Antibody variants against a Lachnospiraceae DUF3783 domain-containing protein

The antibody Fv studied here covers a mixed surface on a DUF3783 domain-containing protein from Lachnospiraceae. On one side is a helix bearing charged residues and leucines, and on the other is the helix near the C-terminus. Hydrophobic strand residues and an adjoining loop complete the site.

Target sequence: MKETILLFNITDRNTKLKLERILLPLKLRIRRIPVSQYGQTLAALCGLEEPADLPSESAVTPSFSDPMMIFAGLSEMTLDRVLTGLRAQQIRIPYKAILTPTNQHWTPEECFIEIKKEHEQMHGLNQ

Starting design: VH: EVQLVESGGGLVQPGRSLRLSCTASGFVLEVYAMSWVRQAPGKGLEWVAEILNEEYDYHTEYAESVKGRFTISRDDSKSIVYLQMNSLRTEDTALYYCTRVYVLGAFPGGKPLYLMKVWGKGTTVTVSS VL: DIQMTQSPSSVSASVGDRVTITCRASQSIGALLNWYQQKPGKAPKLLIYAAKYLHSGVPSRFSGSGSGTDFTLTISSLQPEDFASYFCQQAYNYPWTFGGGTKVEME

In silico complex, binder last:
Amino acid sequence: MKETILLFNITDRNTKLKLERILLPLKLRIRRIPVSQYGQTLAALCGLEEPADLPSESAVTPSFSDPMMIFAGLSEMTLDRVLTGLRAQQIRIPYKAILTPTNQHWTPEECFIEIKKEHEQMHGLNQ
Amino acid sequence: EVQLVESGGGLVQPGRSLRLSCTASGFVLEVYAMSWVRQAPGKGLEWVAEILNEEYDYHTEYAESVKGRFTISRDDSKSIVYLQMNSLRTEDTALYYCTRVYVLGAFPGGKPLYLMKVWGKGTTVTVSS
Amino acid sequence: DIQMTQSPSSVSASVGDRVTITCRASQSIGALLNWYQQKPGKAPKLLIYAAKYLHSGVPSRFSGSGSGTDFTLTISSLQPEDFASYFCQQAYNYPWTFGGGTKVEME
Repeated sequence: MKETILLFNITDRNTKLKLERILLPLKLRIRRIPVSQYGQTLAALCGLEEPADLPSESAVTPSFSDPMMIFAGLSEMTLDRVLTGLRAQQIRIPYKAILTPTNQHWTPEECFIEIKKEHEQMHGLNQ
Repeated sequence: EVQLVESGGGLVQPGRSLRLSCTASGFVLEVYAMSWVRQAPGKGLEWVAEILNEEYDYHTEYAESVKGRFTISRDDSKSIVYLQMNSLRTEDTALYYCTRVYVLGAFPGGKPLYLMKVWGKGTTVTVSS
Repeated sequence: DIQMTQSPSSVSASVGDRVTITCRASQSIGALLNWYQQKPGKAPKLLIYAAKYLHSGVPSRFSGSGSGTDFTLTISSLQPEDFASYFCQQAYNYPWTFGGGTKVEME
């Protein structure tokens, strides 16, 4: 598959500009997912499945509002460049995941809920 | 290219100390969690210690067999991970690998994906009288 | 601690054979199990993550299956470069633990 990054809820202008500086040189497929498409599976959003028919009256308000990034089919070198770039530009998007055969069947909200649980558990390790 | 190079191994007597170093190059160390894994001669793999990155407050974990004797640490500005090994015993004799650990992904139950993708060649520690 | 029981400890096989290696966890680990290959004198390499997903660059003759406590690594048609030791590793809870290994050697 083509190397793809899905972006959700990236609305801050400075964050958008910093991300473009990192991502555009990598010649990846970058998908900024509109809220109207949050009913799709991650696989559909990556072009691995046919998109579902969604109601034309999809919600305007996102089902989750935190920024999220999904990395699909990135080589280790490309993923390292992205993560290093995020650090160098001081971009804090804590909710990141790679696309897997398990999570590709989830919607963005389902994936976000699981990533959030991971973060809460990881930050609880020092308690 | 991405490399991990371990150093600091050697022959030491029981009760003595060694500090292992793992020098990282070709990637930004501070992005990753890091582990030490050892392999006794002719034996299998045994995880020893792990240190997470700043996002997780440099949280550390240890195998029970080394807890209280070994300390993992990192200096991200120098791209080095350390393993301070105190009160060494003959059963600590092994080839010690440094490994880069991915902590990404989403799995049911809020469990992250832990992958030991990049390994060094190891440094040998021999504890013998 | 989660104990990983790996069998067999060794397999004698010929090029072209199907090889099956099993790994059992002492408690459910979901699908959080990785497989590594180690050739003599070399560091381990990741083969399979999360029980069934091939790591980048791993040939399709390798496959993994299982969830819960019972896991299998299969090499569908053994190649000369596949003679090595194989280790499972649970990634569910600290401490991370490995199986005892399976040496696949030429008959």

All structures and outcomes are computed, so each verdict comes from a modelled interface and not from an experiment. Binder residues carry H: for the heavy chain or L: for the light chain, and target residues have no prefix. Numbering runs sequentially along each chain and follows no antibody scheme.

Round 1. H:Glu54 in CDR-H2 forms a salt bridge with the target's Arg87. What does glutamine in place of H:Glu54 do?

Prediction: The mutation is tolerated, with about the same modelled affinity, and the starting design stays. Glutamine is similar in shape but uncharged, and it makes no lasting target contact. This salt bridge apparently contributes little.

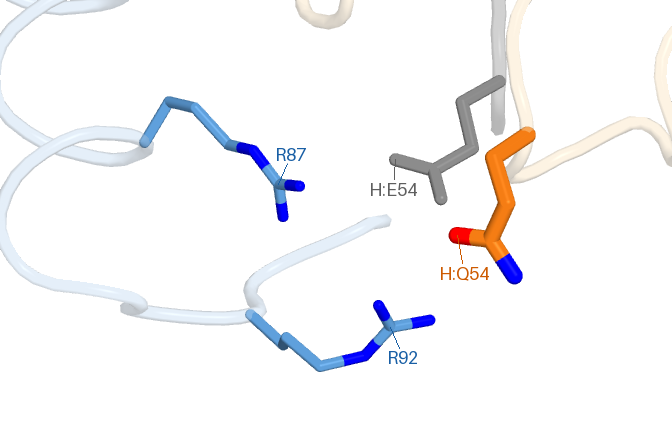
Glutamine in place of H:Glu54, with the old side chain in gray, the new one in orange and target Arg87 and Arg92 in blue. Dashes in these pictures mark polar contacts in a single prediction; some don't hold up in repeat predictions, and the text doesn't count them.

Round 2. H:His59 lies against Leu125 and Asn126 and hydrogen-bonds to the latter, while H:Val103 grazes Met122. What follows from serine in place of H:His59 and glutamate in place of H:Val103?

Prediction: The modelled interaction gets far weaker, and neither mutation is kept. The binder cannot be placed reliably, so its new contacts are unknown. Losing the histidine ring or putting a charge in a hydrophobic position could each be responsible.

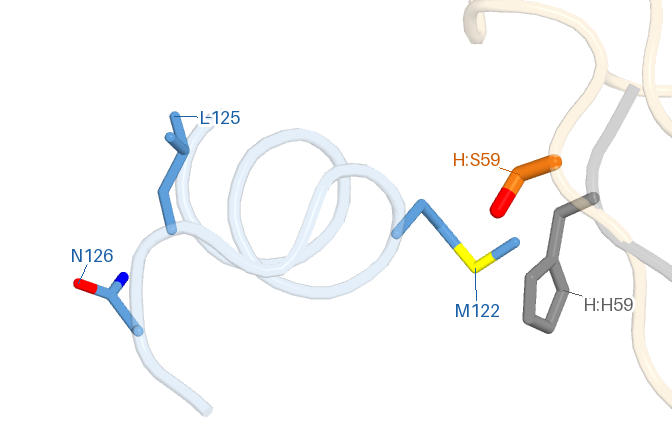
Serine in place of H:His59, with target Met122, Leu125 and Asn126.

Round 3. H:Val31 rests on Leu83, and L:Tyr53 rests on Pro101 while hydrogen-bonding to Thr102. How does the design fare with leucine in place of H:Val31 and phenylalanine in place of L:Tyr53?

Prediction: Computed affinity hardly moves, and the pair is not adopted. Both new residues keep the packing, but phenylalanine lacks the hydroxyl for the Thr102 bond, which seems dispensable here. Elsewhere, H:Arg100 switches its salt bridge from Asp80 to Glu76, and H:Tyr102 reaches Ile98.

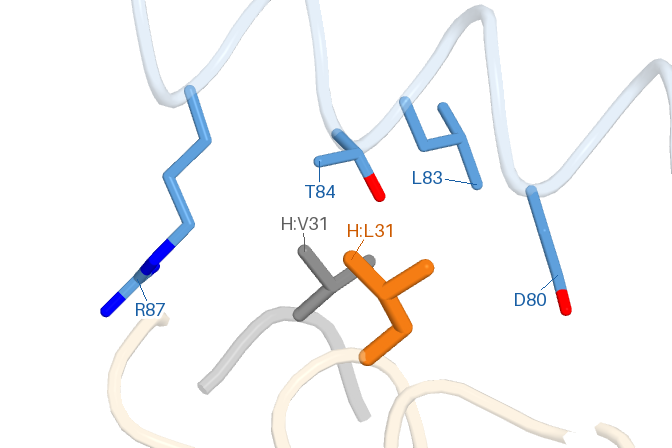
Leucine in place of H:Val31, with target Asp80, Leu83, Thr84 and Arg87.

Round 4. H:Glu30 lies along Arg87 in a salt bridge, and H:Leu52 only brushes Met122. What happens with threonine in place of H:Glu30 and methionine in place of H:Leu52?

Prediction: The variant performs about like the start in silico and does not replace it. Threonine scarcely reaches Arg87, whereas methionine settles against Met122. H:Glu55 gains a salt bridge to Lys96 and H:Asp57 a hydrogen bond to His123, while H:His59 leaves Leu125. Gains and losses may cancel.

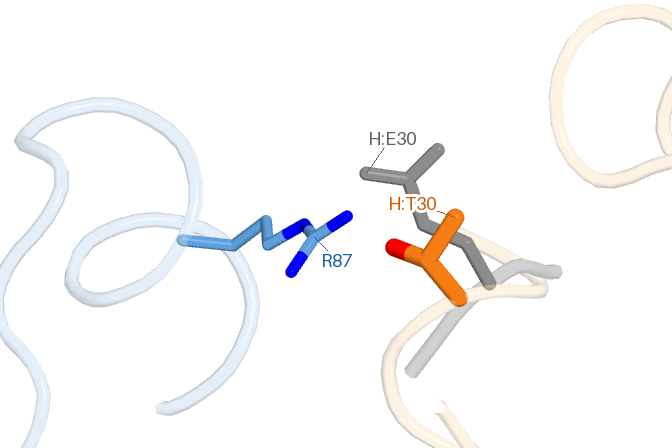
Threonine in place of H:Glu30, with target Arg87.

Round 5. H:Tyr56 sits against Met122 and His123, and its backbone hydrogen-bonds to Asn126. What is the effect of alanine in place of H:Tyr56?

Prediction: This is a much poorer predicted binder, so tyrosine stays. No dependable bound structure emerges, but a methyl group probably cannot cover the end of the target's helix as the ring does.

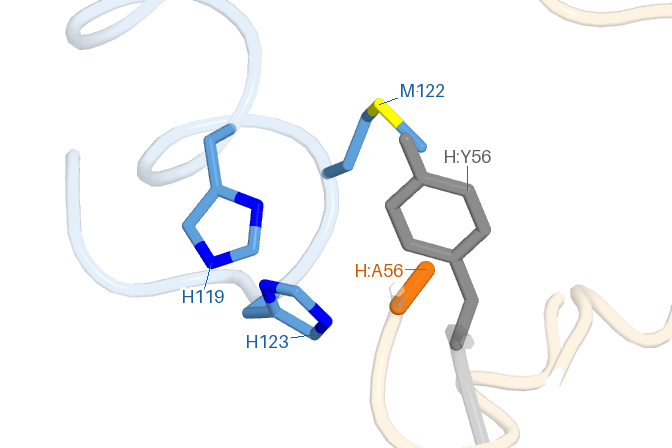
Alanine in place of H:Tyr56, with target His119, Met122 and His123.

Round 6. At the same contact with Met122 and His123, what about valine in place of H:Tyr56?

Prediction: Modelled affinity decreases relative to the start, and valine is dropped. The binding geometry is again uncertain. The loss is smaller than with alanine, suggesting that a branched hydrophobic group replaces part of the ring's contribution.

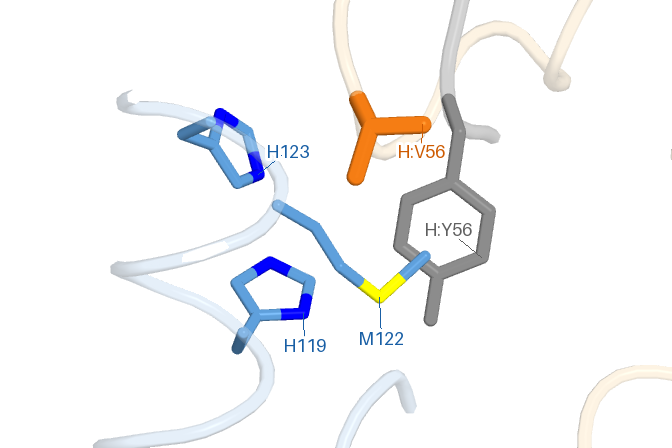
Valine in place of H:Tyr56, with target His119, Met122 and His123.

Round 7. H:Gly105 in CDR-H3 lightly contacts Lys96, Ala97, Ile98 and Glu118, and L:Tyr94 just reaches Leu125. What comes of alanine in place of H:Gly105 and aspartate in place of L:Tyr94?

Prediction: The pair is predicted to be severely damaging and is discarded. The model finds no convincing placement. A methyl group might crowd the target's strand or restrict the loop, but exchanging an aromatic ring for a charge could also be the cause.

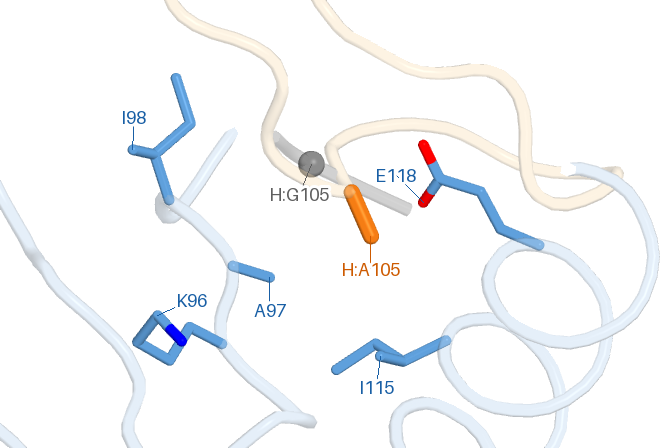
Alanine in place of H:Gly105, with target Lys96, Ala97, Ile98, Ile115 and Glu118.

Round 8. The backbone of H:Glu55 hydrogen-bonds to His123, and H:Arg100 forms a salt bridge with Asp80. How do asparagine in place of H:Glu55 and serine in place of H:Arg100 affect the design?

Prediction: It underperforms badly in silico, and the start remains the best design so far. Its contacts are too uncertain to read. Removing a positive charge opposite an acidic patch is a plausible cause, though the two mutations cannot be separated.

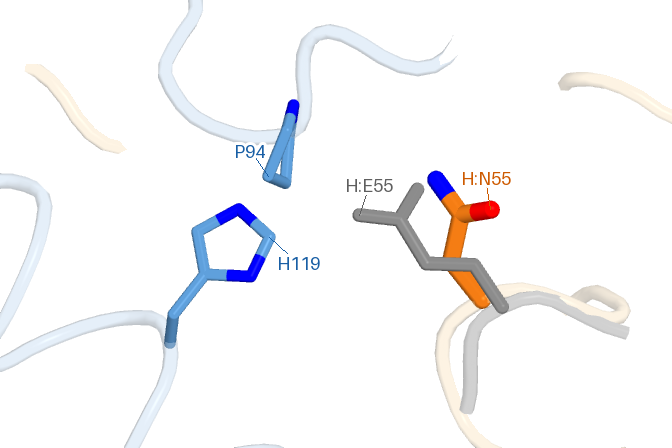
Asparagine in place of H:Glu55, overlaid on the earlier design's pose, with target Pro94 and His119.

Round 9. H:Phe107 in CDR-H3 hydrogen-bonds to Glu118 through its backbone. What does glutamate in place of H:Phe107 bring?

Prediction: Computed affinity increases, making this the best design so far. Glutamate hydrogen-bonds to Thr100, and the backbone of neighbouring H:Ala106 gains a bond to Asn103. This polar stretch of the target probably suits a hydrogen-bond acceptor better than a phenyl ring.

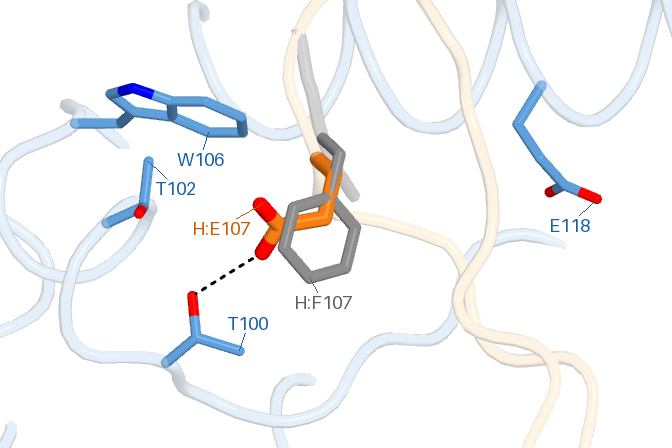
Glutamate in place of H:Phe107, with target Thr100, Thr102, Trp106 and Glu118.

Round 10. With H:Glu107 present, H:Glu54 still pairs with Arg87, and H:Arg100 forms salt bridges with Glu76 and Asp80. What results from arginine in place of H:Glu54 and phenylalanine in place of H:Arg100?

Prediction: The modelled interaction gets weaker, and both mutations are left behind. H:Arg54 brings a like charge near Arg87, and phenylalanine finds no stable partner. H:Ala106 shifts from Asn103 to Trp106, while H:Glu55 pairs with Lys96 and H:Tyr56 bonds to Glu118. Repulsion, the lost H:Arg100 bridges or both probably outweigh those gains.

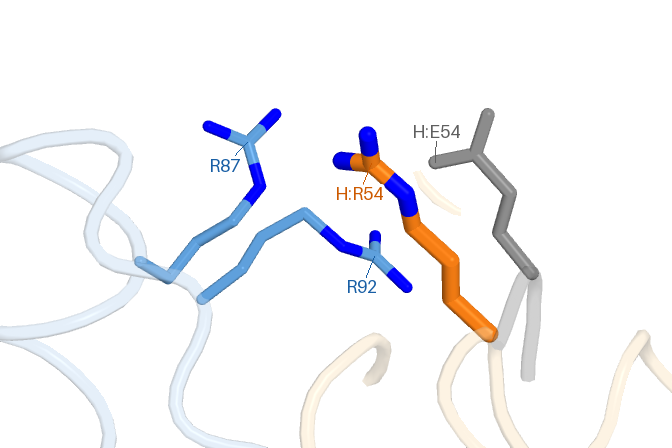
Arginine in place of H:Glu54, with target Arg87 and Arg92.

Round 11. H:Glu54 bridges to Arg87, and H:Lys117 leans on Glu76. What changes with aspartate in place of H:Glu54 and asparagine in place of H:Lys117?

Prediction: The variant is a better predicted binder, and both mutations carry forward. The shorter side chains keep the same contacts. H:Tyr102 gains hydrogen bonds to the backbone of Glu76 and Asp80, and L:Lys52 meets Pro101, although H:Leu52 loses its packing with Met122. The binder may seat better, but neither mutation alone can be credited.

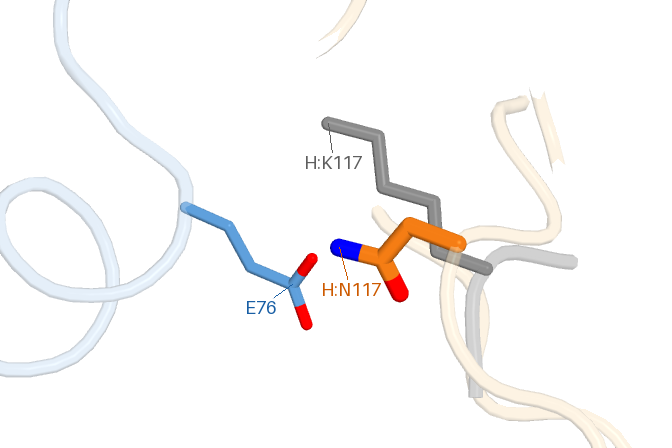
Asparagine in place of H:Lys117, with target Glu76.

Round 12. H:Asn117, at the base of CDR-H3, now rests against Glu76. How does proline in place of H:Asn117 compare?

Prediction: Proline is predicted to be tolerated without benefit, so asparagine remains. The ring keeps the Glu76 contact, while H:Tyr102 loses its bond to the Asp80 backbone. A compact residue seems able to serve here even without a polar group.

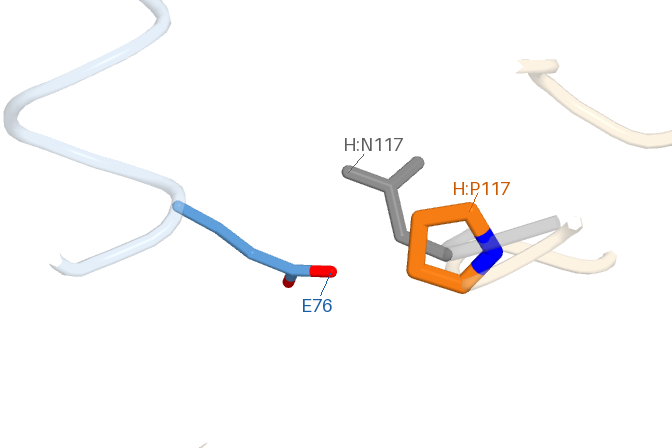
Proline in place of H:Asn117, with target Glu76.

Round 13. H:Tyr32 hydrogen-bonds to Asp80, and L:Lys52 lies against Pro101. What is expected from leucine in place of H:Tyr32 and valine in place of L:Lys52?

Prediction: Modelled affinity decreases, and the pair is set aside. Leucine only skims Asp80 and Leu83, and valine has no persistent contact. L:Tyr53 loses a bond to the Thr100 backbone, while H:Tyr102 gains packing with Glu76. The missing hydroxyl opposite Asp80 is a likely cost, though valine may contribute.

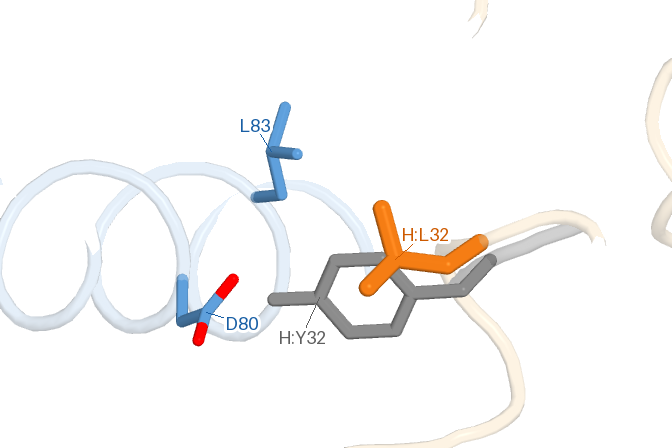
Leucine in place of H:Tyr32, with target Asp80 and Leu83.

Round 14. H:Asn117 contacts Glu76, and L:Lys52 contacts Pro101. What happens with serine in place of each?

Prediction: This variant outperforms the best design so far in silico and succeeds it. H:Ser117 hydrogen-bonds to Glu76, while L:Ser52 hardly reaches Pro101. H:Tyr102 moves against Glu76 and gives up its Asp80 backbone bond. A short hydroxyl donor plausibly suits the Glu76 carboxylate, but the gain belongs to the pair.

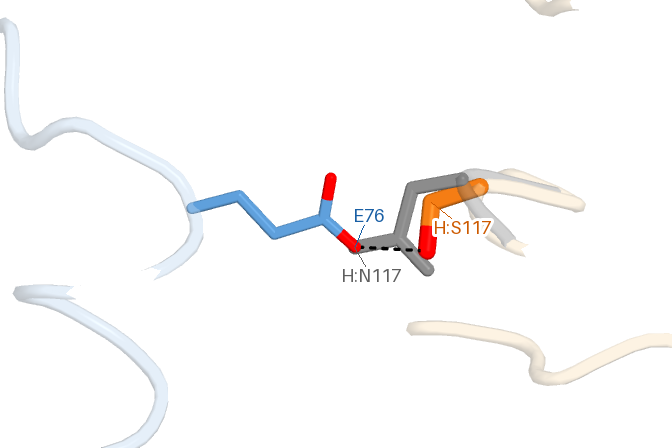
Serine in place of H:Asn117, with target Glu76.

Round 15. H:Leu104 nestles among Phe71, Leu79, Lys96 and Ile98, and H:Lys111 grazes Glu118. What do phenylalanine in place of H:Leu104 and histidine in place of H:Lys111 do?

Prediction: Together they are predicted to be damaging, and neither is retained. Phenylalanine fills the same site, trading Lys96 for Ala97. H:Gly105 gains backbone bonds with Lys96 and Ile98, and the backbones of H:His111 and H:Ala106 bond to Glu118. However, H:Gly109 loses its bond to Gln121 and H:Gly110 its bond to Glu114. The loop may be displaced, but the contacts do not clearly explain the decline.

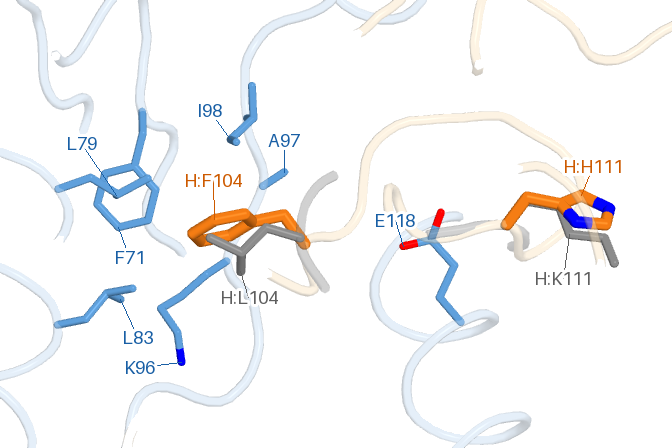
Phenylalanine in place of H:Leu104 and histidine in place of H:Lys111, with target residues including Phe71, Leu79, Ile98 and Glu118.

Round 16. H:Tyr102 lies against Glu76, Leu79 and Leu83 and hydrogen-bonds to the Glu76 backbone. What follows from leucine in place of H:Tyr102?

Prediction: The modelled interaction gets stronger, and leucine is kept. It makes only light contact with Leu79, Leu83 and Ile98, and L:Tyr53 loses its Thr100 backbone bond. Yet H:Leu104 now reaches Ala97, H:Gly105 pairs backbone to backbone with Ile98, and the H:Gly110 backbone bonds to Gln121. The smaller side chain probably lets the rest of CDR-H3 settle closer.

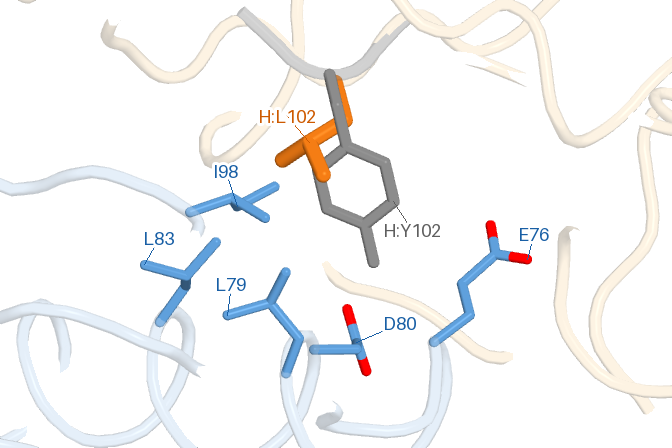
Leucine in place of H:Tyr102, with target Glu76, Leu79, Asp80, Leu83 and Ile98.

The best design overall is that of round 16, which carries H:Asp54, H:Leu102, H:Glu107, H:Ser117 and L:Ser52. It is a far better predicted binder than the start, and its interface is modelled with confidence.

Final design: VH: EVQLVESGGGLVQPGRSLRLSCTASGFVLEVYAMSWVRQAPGKGLEWVAEILNDEYDYHTEYAESVKGRFTISRDDSKSIVYLQMNSLRTEDTALYYCTRVLVLGAEPGGKPLYLMSVWGKGTTVTVSS VL: DIQMTQSPSSVSASVGDRVTITCRASQSIGALLNWYQQKPGKAPKLLIYAASYLHSGVPSRFSGSGSGTDFTLTISSLQPEDFASYFCQQAYNYPWTFGGGTKVEME

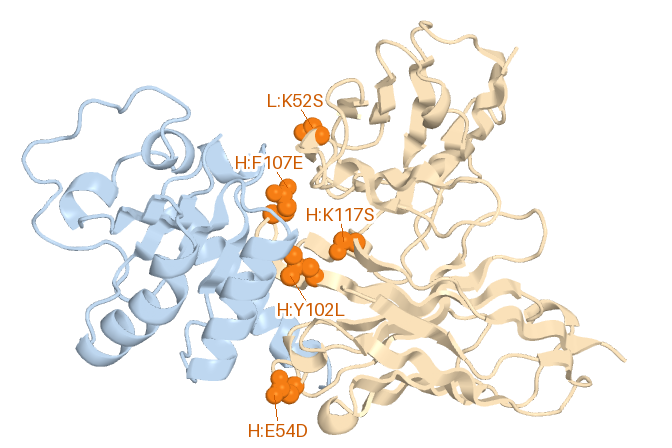
The whole final complex, with the target in pale blue, the binder in pale orange and the side chains that differ from the start as orange spheres.

Against this target, the predictions favor a CDR-H3 that fits closely across the middle of the site. Leucine at H:104 occupies the hydrophobic patch of Phe71, Leu79 and Ile98, and proline at H:108 meets Trp106. Glycines at H:105, H:109 and H:110 offer their backbones to Ile98, Glu114 and Gln121. The clearest preferences come from single mutations: leucine over tyrosine at H:102, glutamate over phenylalanine at H:107 beside Thr100 and Thr102, and tyrosine over smaller residues at H:56 against Met122 and His123.

Along the charged helix, the predictions favor complementary partners, although the evidence comes mostly from paired mutations. Arginine at H:100, tyrosine at H:32 and serine at H:117 face acidic Glu76 and Asp80. Acidic residues at H:30 and H:54 face Arg87, though variants lacking either charge are tolerated. Near Pro101, tyrosine or phenylalanine serves at L:53.

The predictions argue against shrinking H:Tyr56. Less certainly, they disfavor removing H:Arg100 or the rings of H:Tyr32 and H:His59, adding bulk at H:104 or H:105, introducing acids at H:103 or L:94, and placing a positive charge beside Arg87.